# Reading an antibody interface with ribosomal protein uL14

The target is uL14, a protein of the large ribosomal subunit of Saccharolobus solfataricus. The site spans a helical stretch, neighbouring strands and loops, and the C-terminal tail.

Target sequence: MSEKIQVLGSRKGLTPALQHYSVVNVADNSGGKEAMIIGVYGYRGVLRRVPFANIADMVMVSIKKGTPEVRKQKFRAVIVRQRMPYRRPDGTWISFEDNAVVIINPDGTPKGTEVRGPIAREAAERWPKIASLATLVV

The starting binder, an antibody Fv: VH: QVQLVQSGAEVKKPGASVKVSCKASGYNFDWGFQHWVRQAPGQGLEWMGRILPRLGVPKYAPRLQDRVTMTRDTSTSTVYMELSSLRSEDTAVYYCARLNPESPDAYWGQGTTVTVSS VL: DVVMTQSPLSLPVTLGQPASISCKSSQSLEYDDGTSSLHWFQQRPGQSPRRLIYKASERDSGVPDRFSGSGSGTDFTLKISRVEAEDVGVYYCMQQYSVRPTFGQGTRLEIK

The two are predicted to dock like this:
């Protein structure tokens, strides 16, 4: 690792990778506030041990905090921010202040109408309809 | 240094269209939202819309969404705003702007005067 | 859309005296971390706008420290501790909490 880590906001301590039972923020206005990862979608991961989830991955979440309409329900979601550093092709390291997802419908469209805070370029590139609801892409 | 350089002044008749360009330099064009804001003579600022150049994904103000189109050309680092079915009320200075909500990264073009008169 | 309401709309001020401009939003602009997506712009006569304050209280690059912002949620204030001749112009608040930003009506600051 030859480059400094770019961090939006304050530096945090060591951070775990995202996986089953990781608790994440809900970055949109779909009604959720906190969610738990209960599955990681991936063509490769269907048959195997649950892999770590990465930025831009689709996951299954259970809503832990939110409005009564969504609480305790399961939704598909996209990881838009992650604390665990990752390296971009240009050699830059990226790390976000929190872990966050955007809730999506089965057809891949966002459930909410707005996304709060930044989203990663990787998520925006793979999920243009989420990018259309963002105010900042990093 | 960051620069946003807009196309020159335009005079149009009612019912015509206008397309204003904004050439960006000195920053990462692809991943910064480019906003358009207009100001009628003696009036305040009105947000028109924005586009993300990397993806070409726009968002428009509801009042204008039927008449405004925002596009970009990544090869020339240029964004465009086209306003159709012009009315005299569209007479204004049109600004492009980069407005990062989380950091001290806010820049404005010099403005483009569009005059709509019969 | 989020409605932004400024007061006063006209603000004559004696040179060297403080000035204060209020901005109210029709809904909260506050994120869970306590920050608010509210920004202040200055437009001097004949010039493009310039951002003074972002996130309610952070000064933009090159902005003098006589400008300060405060407030959260729905109520925000821009203060100028000592008005100078170069401060003449129109001041706008803008929210960027929504994916569709909106501006206040503007406050014209003049030296009396």
């Amino acid at each position: 690792m030859s480059e400094k880590i770019q961090v939006l906001g304050s530096r945090k301590g060591l951070t775990p990778a995202l996986q089953h039972y990781s608790v994440v923020n809900v970055a949109d206005n779909s009604g959720g506030k906190e969610a738990m990862i209960i599955g990681v979608y991936g063509y490769r991961g269907v048959l195997r041990r649950v892999p770590f989830a990465n930025i831009a991955d689709m996951v299954m979440v259970s809503i832990k905090k939110g409005t009564p309409e969504v609480r305790k329900q399961k939704f598909r979601a996209v990881i838009v921010r992650q604390r665990m550093p990752y390296r971009r092709p240009d050699g830059t390291w990226i790390s976000f202040e929190d872990n966050a997802v955007v809730i999506i419908n089965p057809d891949g469209t966002p459930k909410g109408t707005e996304v709060r805070g930044p989203i990663a370029r990787e998520a925006a590139e793979r999920w243009p309809k989420i990018a259309s609801l963002a105010t900042l892409v990093v | 240094q960051v620069q946003l350089v807009q196309s020159g002044a335009e005079v149009k008749k009612p019912g015509a269209s206008v397309k204003v360009s904004c050439k960006a330099s000195g920053y990462n064009f692809d991943w910064g939202f480019q906003h358009w804001v207009r100001q009628a003579p003696g009036q305040g600022l009105e947000w028109m819309g924005r586009i993300l150049p990397r993806l070409g994904v726009p968002k428009y103000a509801p009042r204008l969404q039927d008449r405004v189109t925002m596009t970009r050309d990544t090869s020339t680092s240029t964004v465009y705003m086209e306003l159709s079915s012009l009315r005299s009320e569209d007479t204004a200075v049109y600004y492009c702007a980069r407005l990062n909500p989380e950091s001290p990264d806010a820049y404005w073009g010099q403005g483009t005067t569009v005059t709509v008169s019969s | 859309d989020v409605v932004m309401t400024q007061s006063p709309l006209s603000l004559p001020v004696t040179l060297g005296q403080p000035a204060s401009i209020s901005c109210k939003s029709s809904q909260s602009l506050e994120y869970d971390d306590g920050t608010s997506s509210l920004h202040w712009f200055q437009q001097r006569p004949g010039q493009s706008p310039r951002r003074l304050i972002y996130k309610a209280s952070e000064r933009d690059s090159g902005v003098p420290d006589r400008f300060s912002g405060s407030g959260s949620g729905t109520d925000f204030t821009l203060k100028i501790s000592r008005v100078e001749a170069e401060d003449v112009g129109v001041y706008y608040c803008m929210q960027q909490y929504s994916v569709r930003p909106t501006f206040g009506q503007g406050t014209r600051l003049e030296i009396k």

Numbering is sequential along each chain. Binder residues are marked VH or VL, and unmarked residues belong to the target. Every structure and binding verdict here comes from computation rather than measurement. Each mutant is made from, and compared with, the best design so far, called the template.

1. Do VH p.Asn28Gln, VH p.Lys59Asn and VL p.Ser98Asp together improve or worsen binding? They are predicted to worsen it, so the template stays. VL Ser98 hydrogen-bonds to Glu114, whereas aspartate puts a like charge beside it, and VL Val99 loses its Glu114 contacts too. Repulsion plausibly outweighs the new bond from VH Asn59 to the Ser132 backbone, though no edit is isolated.

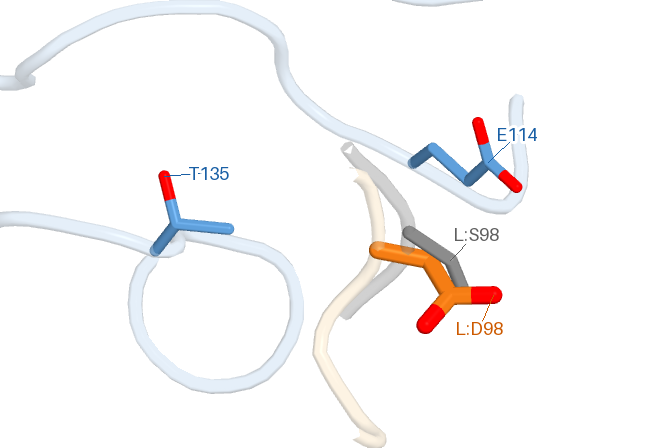
VL p.Ser98Asp is shown with Glu114 and Thr135, the old side chain gray, the new one orange and target residues blue. These views use one predicted model apiece and draw its polar contacts as dashes; the discussion ignores those that don't recur across predictions.

2. Is VL p.Tyr97Phe likely to harm binding? No, it is predicted to be neutral, and the template stays. Without its hydroxyl, this CDR-L3 ring only grazes Arg116, against which tyrosine rests. Contacts elsewhere with Ser132 and Glu114 also loosen, at no evident cost.

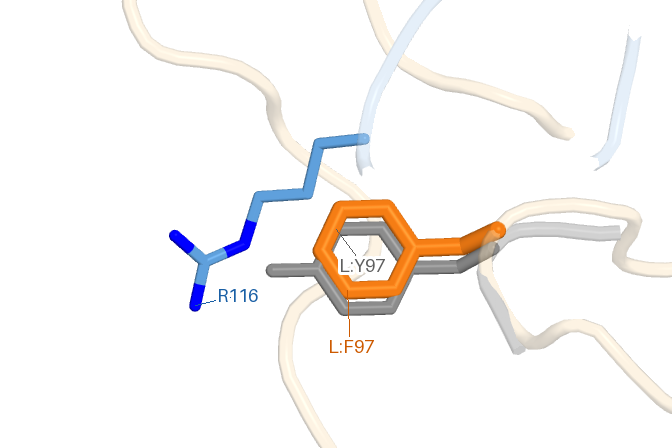
VL p.Tyr97Phe is shown with Arg116.

3. Imagine the template with VH p.Arg54Lys, VL p.Asp32Arg and VL p.Tyr97Phe: how would its affinity compare? Predicted affinity is higher, and this becomes the template. In CDR-L1, VL Asp32 hardly reaches Lys33, while arginine hydrogen-bonds to that residue's backbone and lies against Asn25. This longer reach may more than repay the Glu125 salt bridge lost at VH position 54, but the edits share the credit. VL Phe97 stays against Arg116 this time.

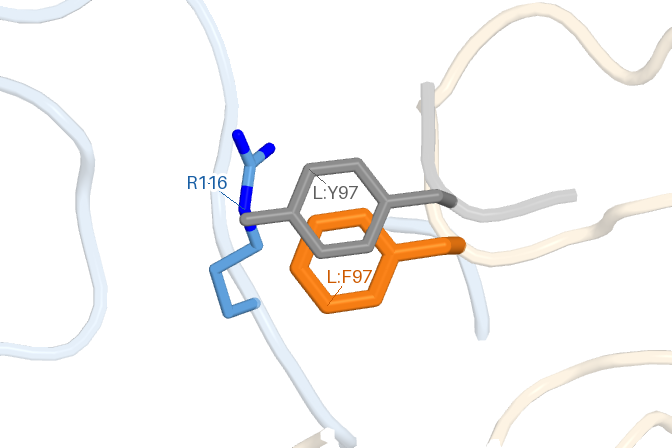
VL p.Tyr97Phe appears beside Arg116.

4. Does VL p.Asp33Asn reduce affinity? No, computed affinity rises slightly, and the edit is carried forward. The CDR-L1 aspartate sits near the negative Glu97. Asparagine, similar in size but uncharged, hydrogen-bonds to it, probably turning a repulsion into a modest attraction.

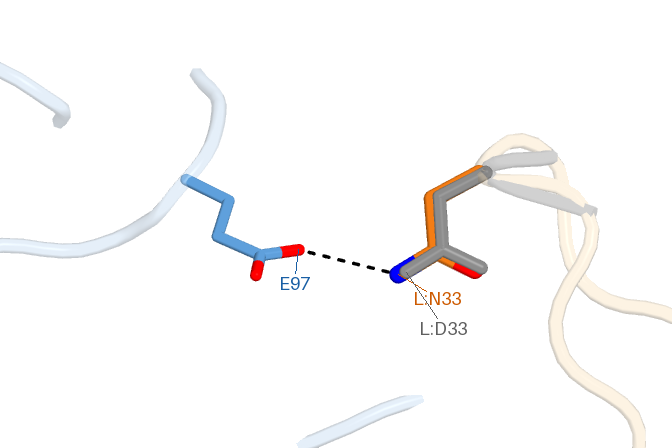
VL p.Asp33Asn is shown with Glu97.

5. Are VH p.Trp31Asp, VH p.Leu55Trp and VH p.Pro101Leu likely to strengthen binding? No, predicted binding is far weaker, and they are dropped. In the template, VH Trp31 lies across Arg121, Glu125 and Val137, VH Leu55 meets Ala124 and Glu125, and VH Pro101 meets Leu136. All three VH loops change at once, and the mutant cannot be placed reliably enough to assign blame.

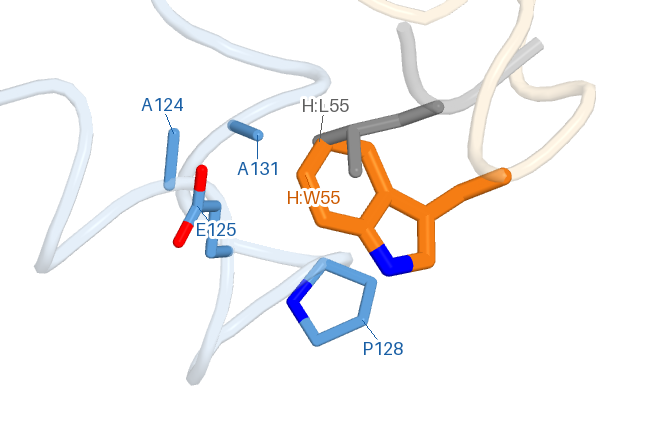
VH p.Leu55Trp is shown with Ala124, Glu125, Pro128 and Ala131.

6. Do VH p.Gly32Asn and VH p.Pro58Thr improve or worsen binding? They improve it slightly in the prediction, and both join the template. VH position 32 makes no lasting contact before or after, and the new threonine only brushes Ser132. The benefit may be indirect: neighbouring VH Val57 now settles against Pro128 and Ala131, suggesting a small adjustment of CDR-H2.

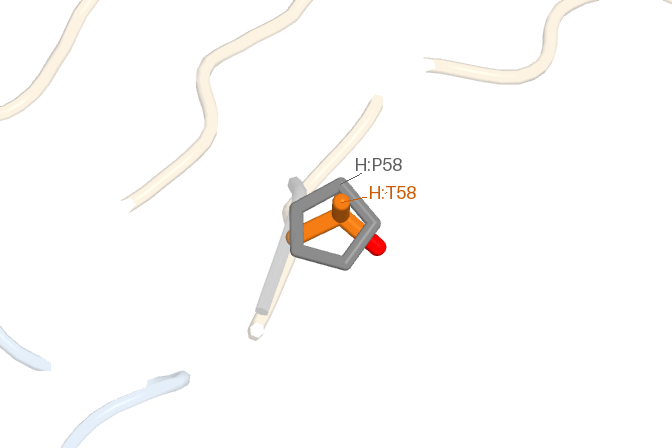
VH p.Pro58Thr is shown with no target residue near enough to draw.

7. Are VH p.Val57Gln, VL p.Arg32Trp and VL p.Val99Met likely to be harmful? Yes, binding is expected to suffer, so the template stays. VH Gln57 trades nonpolar contact with Pro128 and Ala131 for a bond to the Pro128 backbone. VL Trp32 leaves Asn25 and Lys33 for Arg81 and Asp98. VL positions 98 and 99 lose their hydrogen bonds to Glu114, and VH Leu55 comes off the helix. Any of these losses could contribute.

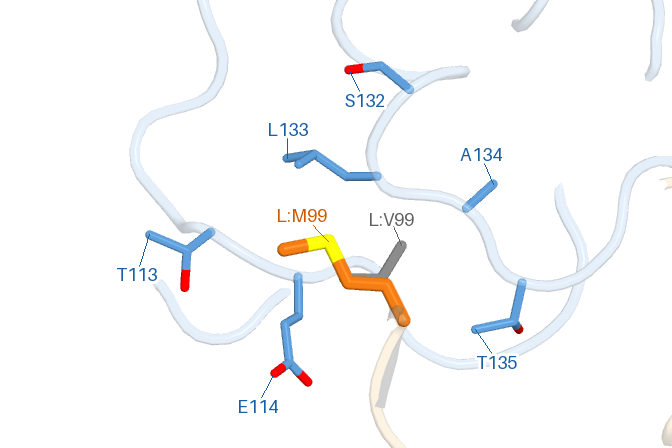
VL p.Val99Met is shown with Thr113, Glu114 and Ser132 through Thr135.

8. If only VL p.Val99Trp is made, how does affinity compare? Modelled affinity is roughly unchanged, and valine stays. VL Val99 touches Glu114 and Leu133 and bonds to Glu114 through its backbone. Tryptophan keeps the Leu133 contact and bonds to the Thr113 backbone, perhaps offsetting the Glu114 hydrogen bonds lost here and at VL Ser98.

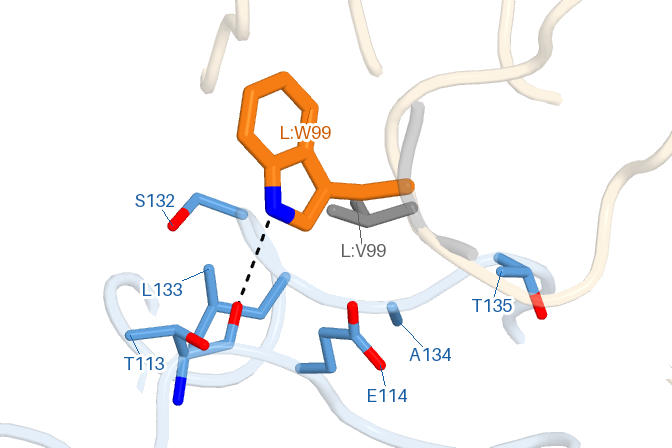
VL p.Val99Trp is shown with Thr113, Glu114 and Ser132 through Thr135.

9. Do VH p.Trp31Glu and VH p.Arg50Thr reduce affinity? Yes, predicted affinity falls sharply, and neither is kept. Glutamate merely skims Arg121 and Val137, which the broad ring covers, while threonine loses arginine's bonds to the Ser132 and Ala134 backbone. VH Phe33 and VH Val57 lose packing too. Gains elsewhere, including a salt bridge from VH Lys54 to Glu125, apparently cannot compensate.

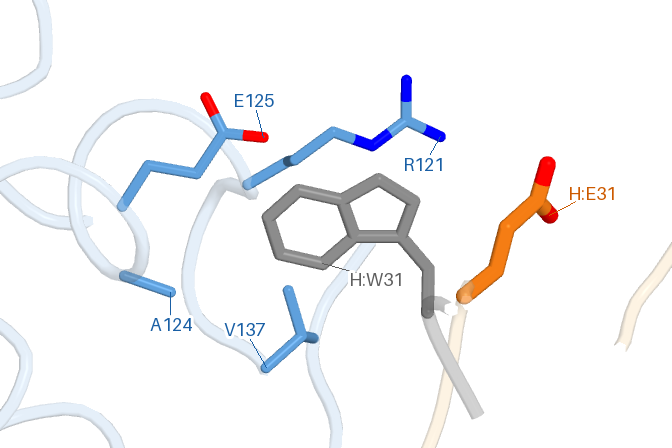
VH p.Trp31Glu is shown with Arg121, Ala124, Glu125 and Val137.

10. Is VH p.Asn28Asp likely to strengthen binding? No, the prediction is neutral, and the template stays. A glancing CDR-H1 contact with Arg121 becomes a salt bridge, while VL Asn33 loses its bond to Glu97. The bridge may do little more than repay the cost of taking water from its charges.

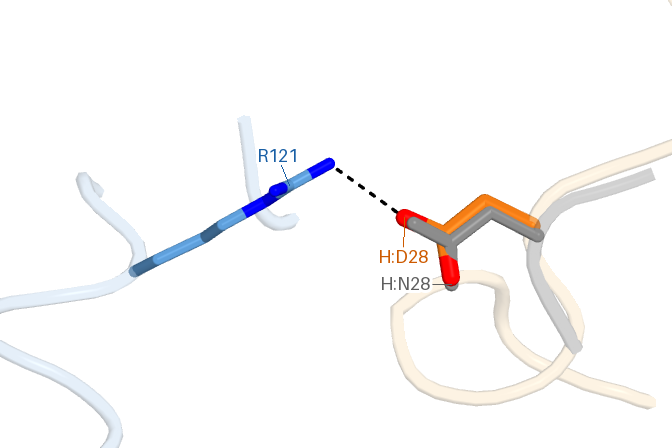
VH p.Asn28Asp is shown with Arg121.

11. Does VH p.Arg50Gln improve or worsen binding? Neither: it is computed as neutral, and arginine stays. Glutamine keeps the CDR-H2 hydrogen bond to the Ala134 backbone but loses the one to Ser132, and VL Asn33 releases Glu97. A neutral donor seems sufficient here.

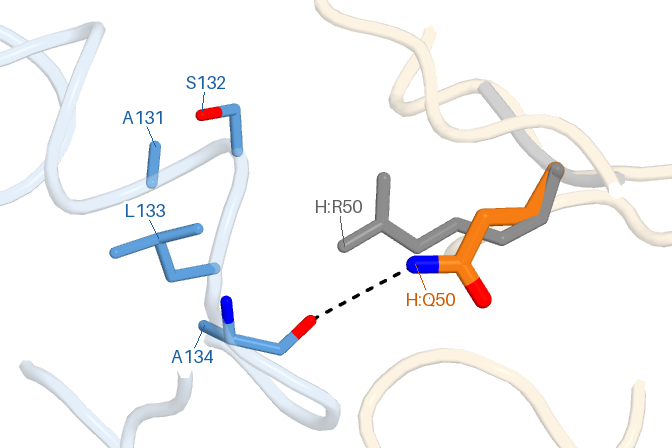
VH p.Arg50Gln is shown with Ala131, Ser132, Leu133 and Ala134.

12. Are VH p.Trp31Lys, VH p.Arg50Val and VH p.Pro101Tyr likely to harm binding? Yes, the predicted harm is large, and all are discarded. They remove the ring against Arg121, Glu125 and Val137, the donor to the Ser132 and Ala134 backbone, and the compact residue against Leu136. No trustworthy arrangement emerges, so the new contacts cannot be interpreted.

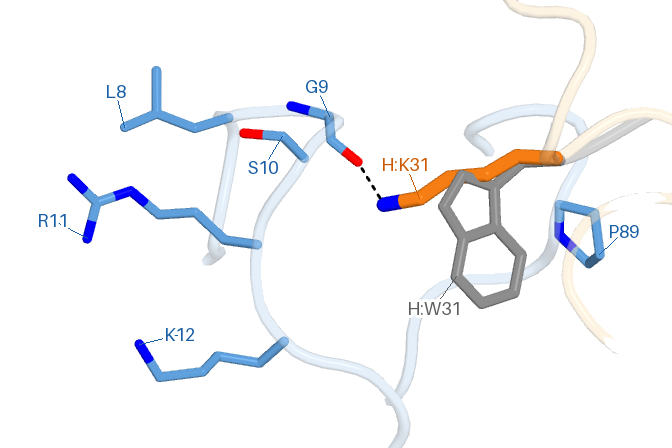
VH p.Trp31Lys is shown with Leu8 through Lys12 and Pro89, the old binder laid onto the new pose.

13. Imagine a binder differing only by VL p.Tyr31Phe: how would its affinity compare? It is predicted to be comparable, and tyrosine stays. Both CDR-L1 rings rest on Arg116, suggesting that the aromatic face matters more than the hydroxyl.

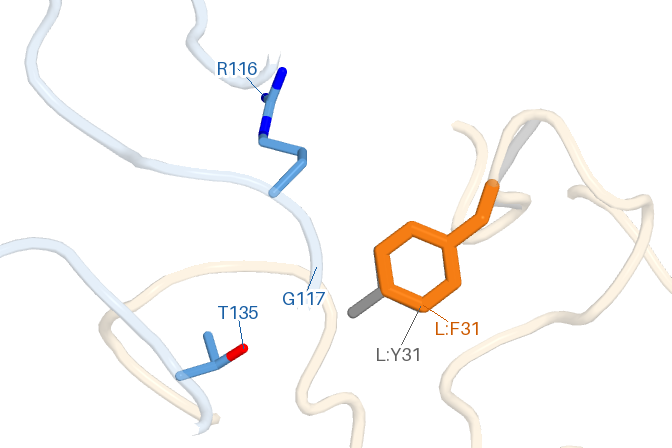
VL p.Tyr31Phe is shown with Arg116, Gly117 and Thr135.

14. Do VH p.Pro101His, VL p.Arg32Leu and VL p.Ser98Arg reduce affinity? Yes, modelled affinity decreases, and the template stays. Histidine adds Thr135 to the Leu136 contact, and VL Arg98 replaces a hydrogen bond to Glu114 with a salt bridge. However, leucine loses the Lys33 backbone bond and scarcely meets Asn25, while VL Tyr31 leaves Arg116. These losses may dominate, though no edit is tested alone.

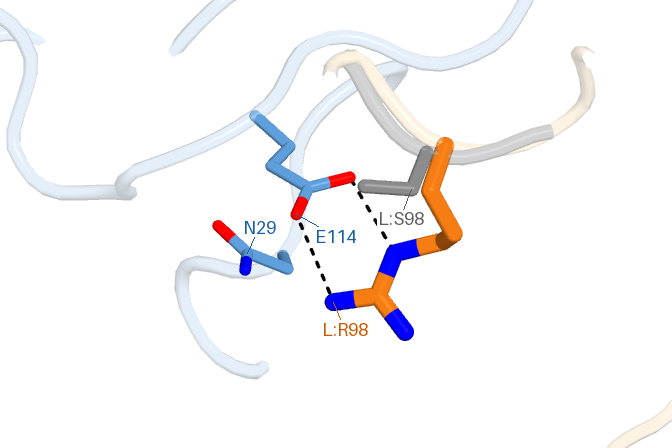
VL p.Ser98Arg is shown with Asn29 and Glu114.

15. Are VH p.Asn28Asp and VH p.Asn100His likely to strengthen binding? No, they are predicted to be neutral and are not kept. The Arg121 salt bridge forms again, and histidine in CDR-H3 sits more fully against Leu136 than asparagine does. The contacts do not explain why no gain follows.

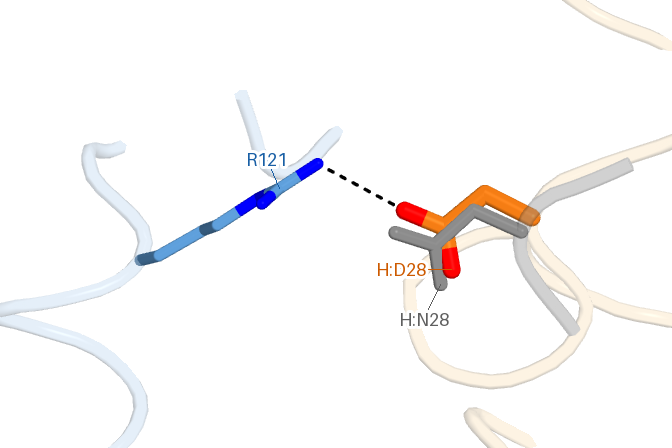
VH p.Asn28Asp appears beside Arg121.

16. Do VH p.Glu102Val and VL p.Arg32Gln improve or worsen binding? Neither, by prediction, so the template stays. Valine meets Leu136 as glutamate does, and glutamine preserves arginine's Asn25 contact and Lys33 backbone bond. At VL position 32, reach and hydrogen bonding may therefore matter more than positive charge.

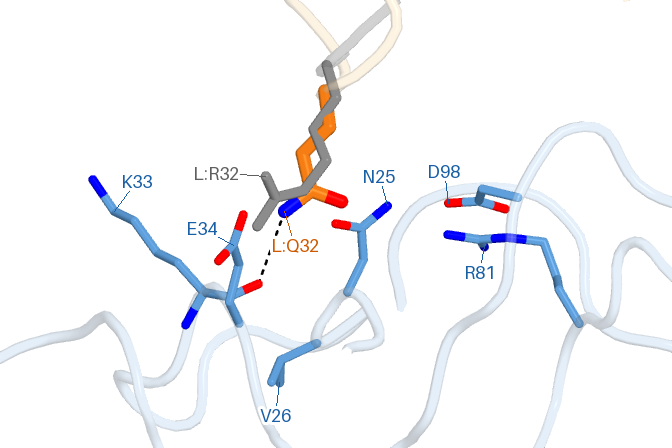
VL p.Arg32Gln is shown with Asn25, Val26, Lys33, Glu34, Arg81 and Asp98.

17. Are VH p.Trp31Tyr and VH p.Ala106Asp likely to be harmful? No, binding is expected to hold steady, and the template stays. Tyrosine gives up Val137 but still lies on Arg121 and Glu125, adding a hydrogen bond to the latter. VH position 106 makes no stable contact either way. Another aromatic ring apparently can stand in for tryptophan.

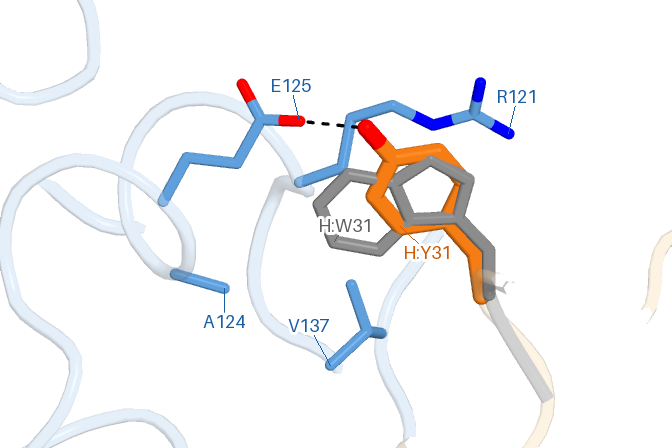
VH p.Trp31Tyr is shown with Arg121, Ala124, Glu125 and Val137.

The best design overall is mutant 6, predicted to bind far better than the start. It carries p.Gly32Asn, p.Arg54Lys and p.Pro58Thr in VH, and p.Asp32Arg, p.Asp33Asn and p.Tyr97Phe in VL.

Its sequence: VH: QVQLVQSGAEVKKPGASVKVSCKASGYNFDWNFQHWVRQAPGQGLEWMGRILPKLGVTKYAPRLQDRVTMTRDTSTSTVYMELSSLRSEDTAVYYCARLNPESPDAYWGQGTTVTVSS VL: DVVMTQSPLSLPVTLGQPASISCKSSQSLEYRNGTSSLHWFQQRPGQSPRRLIYKASERDSGVPDRFSGSGSGTDFTLKISRVEAEDVGVYYCMQQFSVRPTFGQGTRLEIK

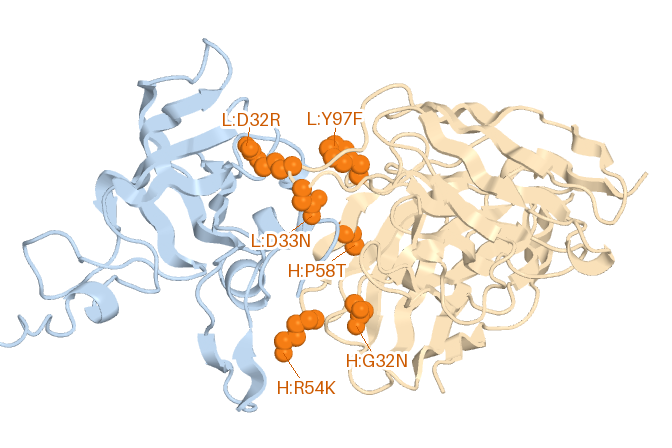
The whole final complex shows the target in pale blue, the binder in pale orange and side chains that differ from the start as orange spheres.

What does this target want from a binder? In VH, the predictions favor an aromatic ring at position 31 against Arg121 and Glu125, and a long hydrogen-bond donor at position 50 for the Ala134 backbone. Nonpolar VH Leu55 and VH Val57 cover the helical stretch, while VH Phe33, never varied, joins VH positions 101 and 102 around Leu136.

In VL, they favor rings at positions 31 and 97 against Arg116, arginine or glutamine at 32 for the Lys33 backbone, and a neutral amide at 33 beside Glu97. VL Ser98 supplies a small donor for Glu114, and VL position 99 accepts valine or tryptophan against Leu133.

The predictions argue against acidic side chains facing Glu97 or Glu114, hydrophobic replacements at VL position 32, and charged replacements for the ring at VH position 31. Most of these warnings rest on combined edits, so they remain inferences. An added salt bridge or contact does not by itself promise better predicted binding.